# Fitting an antibody to a mixed aromatic and charged site on a 2'-5' RNA ligase

Aromatic rings and charged side chains lie close together at this site on the 2'-5' RNA ligase from Roseivirga. The antibody Fv had to cover nonpolar surface, spread over helices and loops, without stranding the neighbouring polar groups. All structures and binding effects described here were computed, not measured.

Target: MISNSSIYYCLIVINPENQICQDIKAIKRSFKLKHGEYGGYGSTAHITLNREFLDGKELKKFINRLKEELSTYYTFDLHLNNYDFFFESNTFFVSIEESSHLANLQRLITTQLKMIKPISYLGRYRFSPHMTIGRTLSHRQFSEAYYEFERQVYSKKFRVNDIAILYSQIGDSHYESLYLPLKNEDWAVVY

Starting Fv: VH: QVQLQQPGAELVKPGASVRLSCKASGYTFTLTIMYWVRQRPGQGLQSIGGIITKNGKTNFNERFKTKATLTVDKSSSIAYLQLNSLTSEDSAVYYCTRVDFPKPGVIKVYWGQGTLVTVSA VL: DIQMTQTTSSLSASLGDRVTISCRASQDVRDELNWYQQKPDGTVKLLIYYANKLQSGVSSRFSGSGSGTDYSLTIKNLEQEDIATYFCQQTYSFPSTFGGGTKLEIK

Computed backbone of the complex, before any changes:
């Protein structure tokens, strides 16, 4: 239950299908066994669309606005396409093929966040679509990830049927999840 | 037989720029990240930054962000370090290095022989 | 940046001696610590990686030890060819940083 006076850290994400989660989990386990502990090992696979601090009143407003907007936003497919790296943050990830549907969804979410009053200013979120395997890797771990994975192939498609809002009260390590569905197409007509 | 070949010396005037080369051989150039390190006379080693040779993306030690530019020429397998607005404090030996990971838990580190840069009027 | 400190800048020893060179990091580097030998001609060679693993082709007279913030390089049975400067390097955090070096001289 969201308390109006509480302050929440909020992540807005897309969760991939289970097989992709298991693929990423397997990569994470192998990497940890070979190369040691690293940042992001414990998180499940996801694509972050935005993040913000919100009090409970503003979080409830955001949820309601987003439910309405998503009720007319059709589901779409995404293609995960190989591995890539953010050198300045030592981040190793699965790339997402460019998608206007994803970009438009991200802009919609950002617009809804701007229409409410966040508690703190985190600065503008720079959206670079990716699915993190490891973040804040050591200097050496990043070099090892590049050496091992730059040439490797990973290709999977999945349907985006919903988004999740993950939220945690400040000082709490537990996240609550709320799933907001997108609009399903009538596939009997469109196939 | 990984080799990193650097010219032995460069003499430059204060205020000028210089571009140092590091020619790689014996491995696929785009396989690794190339790093640069300097050593001023009688002092220890300082990391300058690195470049992903496949796509040219860079990361810098903050101290060198405005002093140094890193580039690559993939067709000739050469990495470049350009130093701008040189002063006598930039007189040093400049090394290129790369690290290979032939199997889990094993590394190999390769160093060029270094280029001595002398900034003198 | 992680500061790497080698408090001994110069060390003099006799042939056959055992010497230990110390390196301290300003924070835990999780054993991501290398040791290099730099000969007087400037040539740099990796001796030890991951704090205690001997590089292929390096004499077993060299060994590394330590963890957390405190690391050591030990050279047994000193030989004339060991005249060099020895540097530690952390590879945990970018930018990678080096100790100031310890110059080893033979009496």
């Amino acid at each position: 239950m969201i308390s109006n006076s509480s302050i929440y850290y909020c992540l807005i994400v897309i969760n991939p299908e289970n097989q992709i989660c298991q693929d990423i989990k397997a990569i994470k386990r192998s990497f940890k066994l070979k190369h040691g502990e690293y940042g992001g090992y414990g998180s499940t696979a996801h694509i972050t669309l935005n993040r913000e601090f919100l009090d409970g009143k503003e979080l409830k407003k955001f949820i309601n606005r987003l439910k309405e907007e998503l009720s007319t936003y059709y589901t779409f497919d995404l293609h995960l396409n190989n591995y890539d790296f953010f050198f300045e943050s030592n981040t190793f990830f699965v790339s997402i093929e460019e998608s206007s549907h994803l970009a438009n969804l991200q802009r919609l979410i950002t617009t809804q966040l701007k229409m409410i009053k966040p508690i703190s200013y985190l600065g503008r979120y720079r959206f670079s679509p990716h699915m993190t395997i490891g973040r804040t890797l050591s200097h050496r771990q990043f070099s090892e990830a590049y050496y091992e994975f730059e040439r490797q192939v990973y290709s999977k498609k999945f349907r985006v049927n919903d988004i999740a809002i993950l939220y945690s009260q400040i000082g709490d390590s537990h996240y609550e999840s709320l799933y907001l569905p997108l609009k399903n197409e009538d596939w009997a007509v469109v196939y | 037989q990984v080799q990193l070949q650097q010219p032995g010396a460069e003499l430059v005037k204060p205020g000028a720029s210089v571009r140092l080369s590091c020619k790689a051989s014996g491995y696929t150039f785009t396989l690794t990240i190339m790093y640069w390190v300097r050593q001023r006379p009688g002092q220890g080693l300082q990391s300058i930054g690195g470049i992903i040779t496949k796509n040219g993306k860079t990361n810098f030690n903050e101290r060198f962000k405005t002093k140094a530019t890193l580039t690559v020429d993939k067709s000739s397998s050469i990495a470049y370090l350009q130093l701008n607005s040189l002063t006598s404090e930039d007189s040093a030996v400049y090394y290129c290095t790369r690290v290979d990971f032939p199997k889990p838990g094993v590394i190999k580190v390769y160093w060029g022989q270094g280029t001595l840069v002398t900034v003198s009027a | 940046d992680i500061q790497m400190t080698q408090t001994t800048s110069s060390l003099s020893a006799s042939l056959g001696d055992r010497v230990t060179i110390s390196c301290r990091a300003s924070q835990d580097v999780r054993d991501e610590l290398n040791w290099y030998q730099q000969k007087p001609d400037g040539t740099v060679k990796l001796l030890i990686y991951y704090a205690n693993k001997l590089q292929s082709g390096v004499s077993s007279r060299f060994s590394g030890s330590g963890s957390g913030t405190d690391y050591s390089l030990t050279i047994k049975n000193l030989e004339q060819e060991d005249i060099a400067t020895y540097f530690c390097q952390q590879t945990y955090s970018f930018p990678s940083t080096f100790g100031g070096g310890t110059k080893l001289e033979i009496k």

Numbering is sequential along each chain. Antibody residues are marked heavy or light; unmarked residues belong to the target.

## Design 1: heavy G50S

Heavy G50S ranked far lower than the starting Fv, which remained the working design. Heavy Gly50, in CDR-H2, had only grazed Phe87, and with serine no reliable complex emerged. Glycine may leave space, or permit a backbone shape, that even a small side chain cannot.

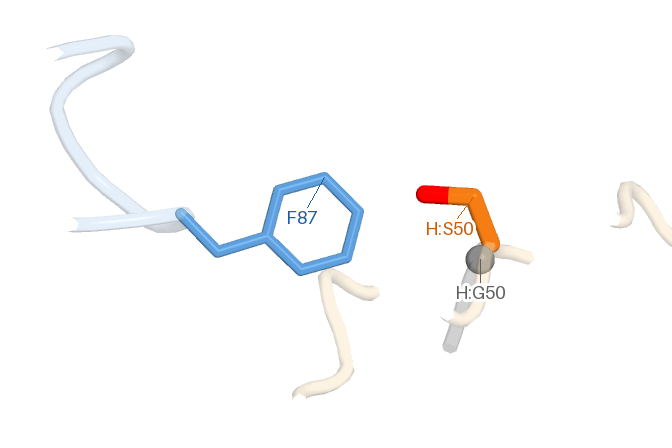
Heavy G50S near Phe87, overlaid on the earlier pose, with the old side chain gray, the new one orange and target residues blue. Each close-up shows one of several predicted models, with close polar atoms joined by dashes; the discussion ignores those that don't recur across predictions.

## Design 2: heavy I33F

Heavy I33F was predicted to bind more weakly and was dropped. In CDR-H1, heavy Ile33 had nestled against Phe87, Phe142 and Tyr146; the mutant had no dependable pose. Another ring might seem suited to that aromatic cluster, but it was probably too large.

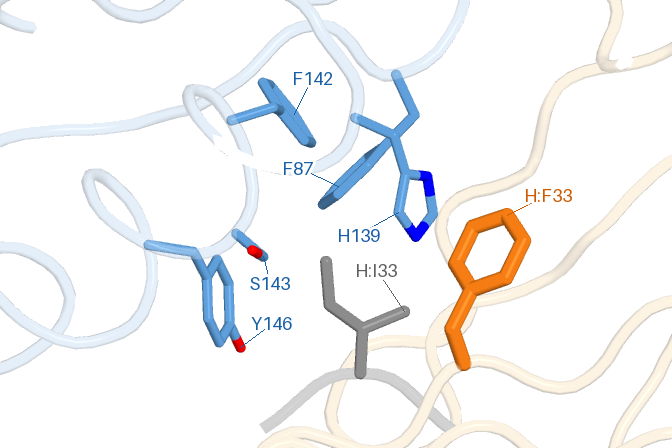
Heavy I33F with Phe87, His139, Phe142, Ser143 and Tyr146.

## Design 3: light F94L

Light F94L was predicted to be beneficial and became the working design. The CDR-L3 phenylalanine had rested on His139, whereas leucine lay against Ser89 and Asn90, and the pose shifted. Heavy Leu31 gained packing on Ser143 and Tyr146, and heavy Tyr35 a hydrogen bond to His139, while heavy residues 30, 32 and 33 gave up some contacts. The smaller side chain may have let the whole Fv settle better.

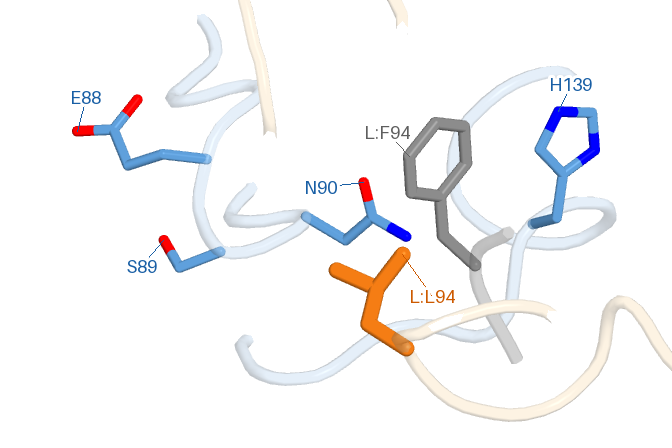
Light F94L with Glu88, Ser89, Asn90 and His139.

## Design 4: heavy K57I/light Y50L

Heavy K57I/light Y50L was predicted to be strongly deleterious and was discarded. Heavy Lys57, in CDR-H2, had formed a salt bridge with Asp84 and a hydrogen bond to the Phe85 backbone, neither possible for an isoleucine side chain. Light Tyr50, in CDR-L2, had lain against Arg140. The mutant could not be placed with confidence, and either change could have been responsible.

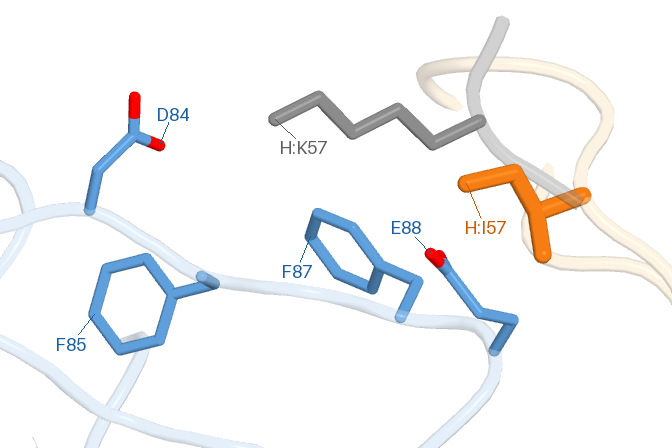
Heavy K57I with Asp84, Phe85, Phe87 and Glu88.

## Design 5: heavy T30R/F101T

Heavy T30R/F101T was predicted to bind more tightly, and both mutations were carried forward. In CDR-H1, threonine had touched Tyr146; arginine reached Glu150 for a salt bridge, hydrogen-bonded to the Tyr147 backbone and packed against Tyr147 and Arg151, despite the latter's like charge. In CDR-H3, phenylalanine's packing on His139 and Ser143 gave way to threonine's faint contact with Ser143 and Tyr147. Heavy Pro102 gained a backbone hydrogen bond to Tyr147. This pair alone could not assign the credit.

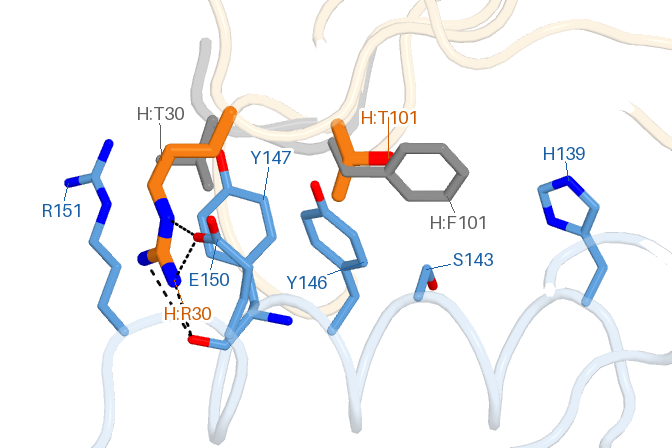
Heavy T30R/F101T with His139, Ser143, Tyr146, Tyr147, Glu150 and Arg151.

## Design 6: heavy G50N/T101L

Heavy G50N/T101L ranked far below the working design and was set aside. The original residues had only brushed the target, heavy Gly50 at Phe87 and heavy Thr101 at Ser143 and Tyr147, yet the mutant gave no credible pose. Crowding at heavy position 50 would fit design 1, although the leucine may have contributed.

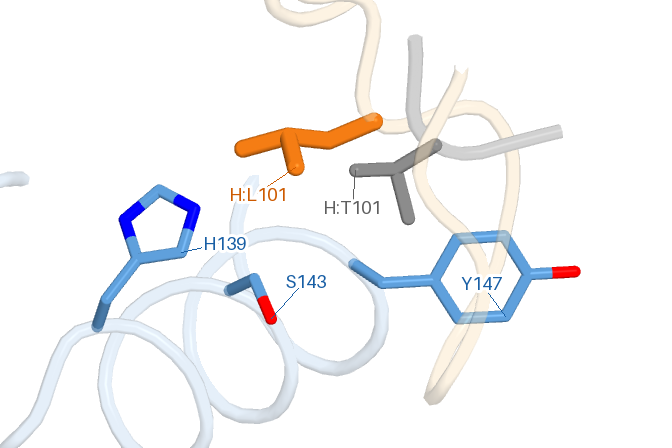
Heavy T101L with His139, Ser143 and Tyr147.

## Design 7: heavy N59Y/light L94Y

Heavy N59Y/light L94Y was predicted to bind much more weakly and was not kept. Heavy Tyr59, in CDR-H2, contacted Phe87 and Glu88 as asparagine had, while light Tyr94 left Ser89 and Asn90 for Glu88. Hydrogen bonds from heavy Tyr35 to His139 and heavy Lys57 to the Phe85 backbone disappeared. Two added rings may have overfilled the space beside this target loop.

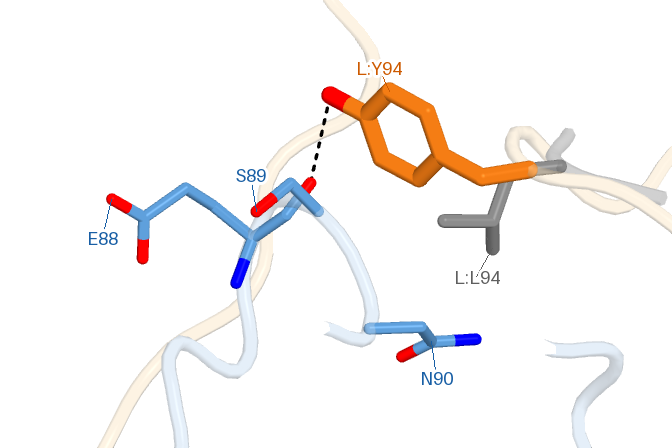
Light L94Y with Glu88, Ser89 and Asn90.

## Design 8: heavy I52M/N55F

Heavy I52M/N55F ranked lower, leaving the working design unchanged. In CDR-H2, methionine extended isoleucine's contact with Phe87 to Phe85, Phe142 and Tyr146. Phenylalanine covered Phe85 and Tyr146, where asparagine had just skimmed Tyr146. However, heavy Arg30 lost its Glu150 salt bridge, Tyr147 hydrogen bond and Arg151 packing. The broader nonpolar contact apparently did not repay those losses.

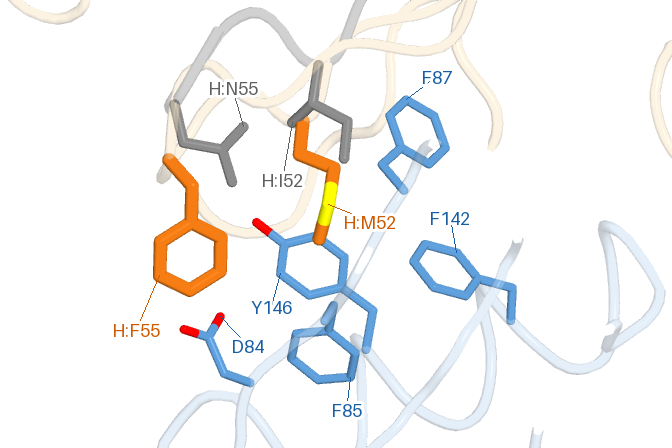
Heavy I52M/N55F with Asp84, Phe85, Phe87, Phe142 and Tyr146.

## Design 9: heavy L31E/T101R

Heavy L31E/T101R was predicted to be very harmful and was rejected. Heavy Leu31 had packed against Ser143 and Tyr146, with heavy Thr101 at the fringe of the same helix. No trustworthy pose remained. Shielding either new charge from water could have been costly.

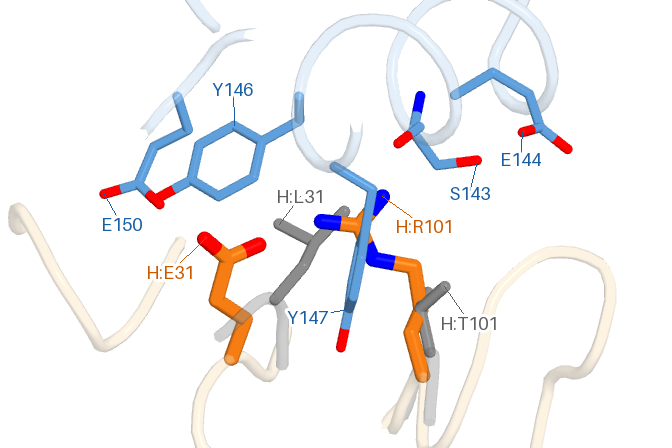
Heavy L31E/T101R overlaid on the earlier pose, with Ser143, Glu144, Tyr146, Tyr147 and Glu150.

## Design 10: heavy T53L/light L33V

Heavy T53L/light L33V ranked higher and became the working design. Neither position, in CDR-H2 and CDR-L1 respectively, touched the target consistently before or after mutation. The contacts did not explain the gain, though an indirect effect on loop shape was possible.

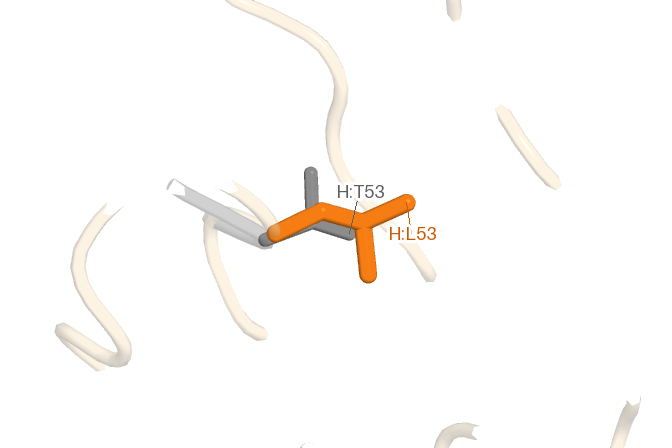
Heavy T53L, with no target residue close enough to draw.

## Design 11: heavy T101S/light Y50L

Heavy T101S/light Y50L was predicted to bind far more weakly and was dropped. Heavy Ser101 made a backbone hydrogen bond to Tyr147, which threonine had only grazed. Light Leu50 still met Arg140, but light Glu32 lost its hydrogen bond to the His139 backbone. An aromatic face may suit arginine's flat, charged group better than leucine does. That would also fit design 4, but light Y50L was never tested alone.

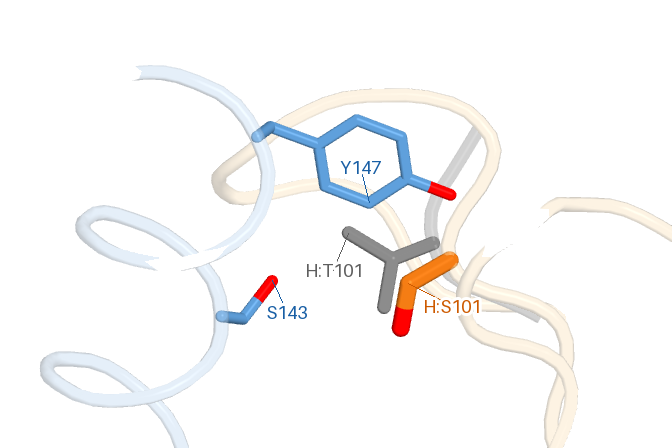
Heavy T101S with Ser143 and Tyr147.

## Design 12: heavy R30T/T101F

Heavy R30T/T101F was predicted to be deleterious, so these reversions were not adopted. Heavy Thr30 kept none of arginine's contacts with Tyr147, Glu150 and Arg151, although heavy Lys54 picked up a salt bridge to Glu150. Heavy Phe101 regained its packing on His139 and Ser143. Elsewhere, heavy Lys57 left Phe87 and light Glu32 lost its bond to the His139 backbone.

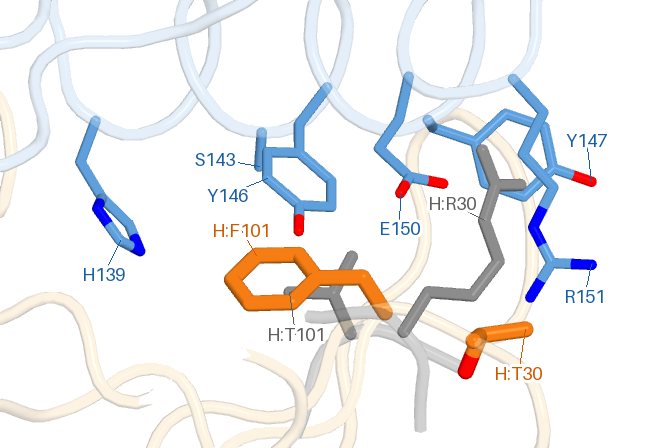
Heavy R30T/T101F with His139, Ser143, Tyr146, Tyr147, Glu150 and Arg151.

## Design 13: heavy T101F

Heavy T101F was predicted to be neutral, and the working design kept threonine. The ring again packed on His139 and Ser143, replacing marginal contacts to no evident advantage. This pointed to the removal of heavy Arg30 as the cost in design 12, and suggested that arginine had driven the gain in design 5.

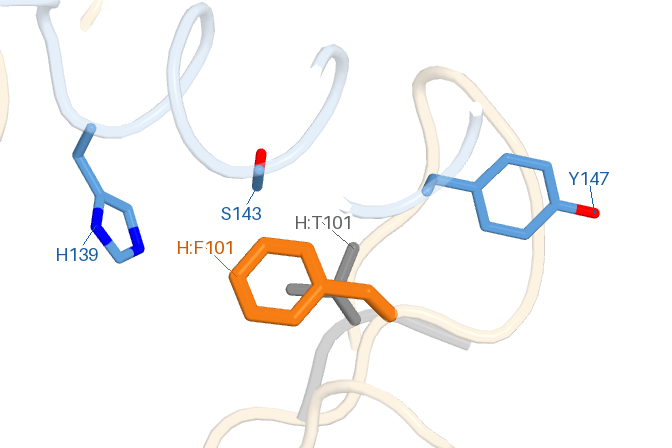
Heavy T101F with His139, Ser143 and Tyr147.

## Design 14: heavy N59W/light Y92S

Heavy N59W/light Y92S ranked lower and was discarded. Tryptophan reached only asparagine's existing partners, Phe87 and Glu88. In CDR-L3, tyrosine's packing on Ser138 dwindled to serine's slight contact with Leu137 and Ser138. Heavy Asn55 lost its hydrogen bond to Tyr146, and new contacts from heavy Leu31 and light Arg30 apparently did not compensate. The mutations' separate effects remained unknown.

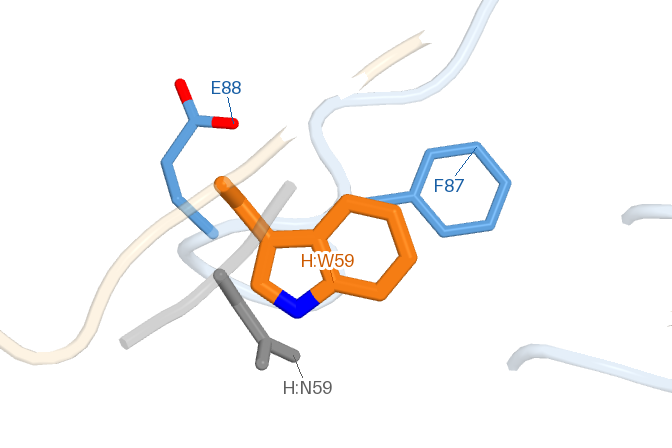
Heavy N59W with Phe87 and Glu88.

## Design 15: heavy F29L/P102T

Heavy F29L/P102T was predicted to be harmful and was not retained. Heavy position 29, in CDR-H1, had no stable target contact with either side chain. In CDR-H3, proline's backbone hydrogen bond to Tyr147 vanished with threonine, as did the bond from light Glu32 to the His139 backbone, though light Leu94 now touched His139. Proline may have held its loop in shape, or the phenylalanine may have supported CDR-H1 from within.

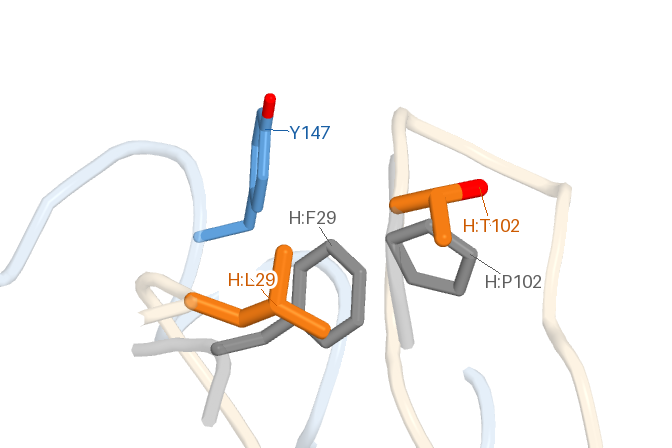
Heavy F29L/P102T with Tyr147.

## Design 16: heavy R30L/T58I

Heavy R30L/T58I ranked far lower and was set aside. Heavy Leu30 lay against Tyr146 and Glu150 but could not reproduce arginine's salt bridge or hydrogen bond. Heavy position 58, in CDR-H2, stayed at the margin of Phe87 and Glu88, while heavy Lys57 lost its packing on Phe87. Losing arginine was the likelier cause, given designs 12 and 13.

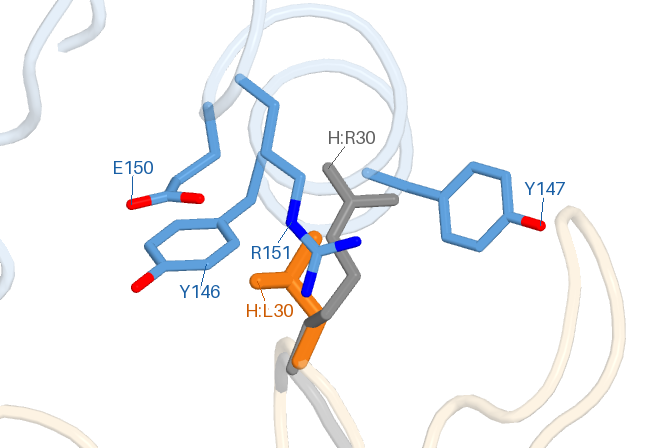
Heavy R30L with Tyr146, Tyr147, Glu150 and Arg151.

## Design 17: heavy L31R

Heavy L31R was predicted to bind much more weakly and was rejected. Leucine's packing against Ser143 and Tyr146 gave way to a complex with no reliable pose. Together with the glutamate in design 9, this suggested that the position accommodates neither charge well.

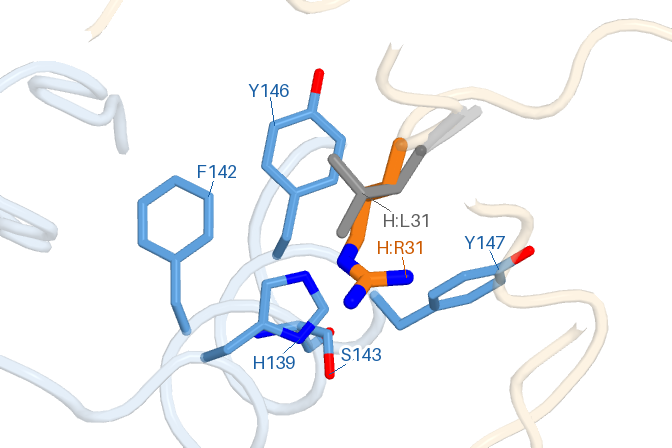
Heavy L31R overlaid on the earlier pose, with His139, Phe142, Ser143, Tyr146 and Tyr147.

## What this target wants

Design 10 was the best overall, ranking far above the start with a confidently modelled interface. It carried heavy T30R/T53L/F101T and light L33V/F94L.

Final Fv: VH: QVQLQQPGAELVKPGASVRLSCKASGYTFRLTIMYWVRQRPGQGLQSIGGIILKNGKTNFNERFKTKATLTVDKSSSIAYLQLNSLTSEDSAVYYCTRVDTPKPGVIKVYWGQGTLVTVSA VL: DIQMTQTTSSLSASLGDRVTISCRASQDVRDEVNWYQQKPDGTVKLLIYYANKLQSGVSSRFSGSGSGTDYSLTIKNLEQEDIATYFCQQTYSLPSTFGGGTKLEIK

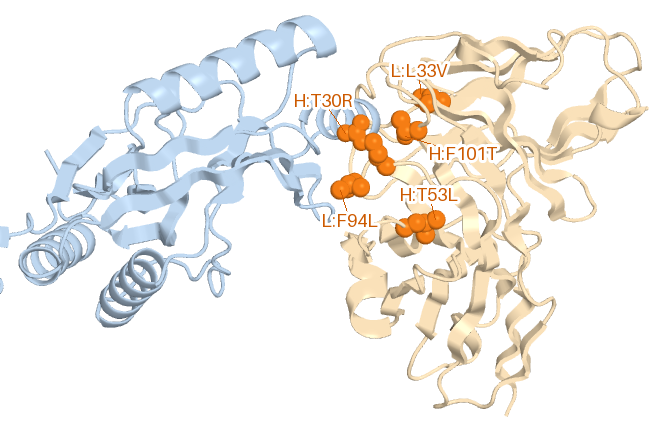
The final complex, with the target pale blue, the Fv pale orange and side chains that differ from the start as orange spheres.

The predictions favored moderately sized aliphatic residues against the aromatic patch: heavy Leu31 on Tyr146, and heavy Ile33 and Ile52 on Phe87, with glycine left at heavy position 50. They also favored long basic side chains reaching the flanking acids, heavy Arg30 to Glu150 and, on less direct evidence, heavy Lys57 to Asp84.

On the light chain, leucine was preferred to phenylalanine at position 94. Light Glu32, Tyr50, Thr91 and Tyr92 held the stretch from Ser138 to Arg140 through hydrogen bonds and packing, while heavy Pro102 bonded to Tyr147 through its backbone, though none was tested alone. Heavy position 101 accepted threonine or phenylalanine.

The predictions disfavored charge at heavy position 31, added bulk at heavy positions 33 and 50, and extra packing gained at the expense of established polar contacts.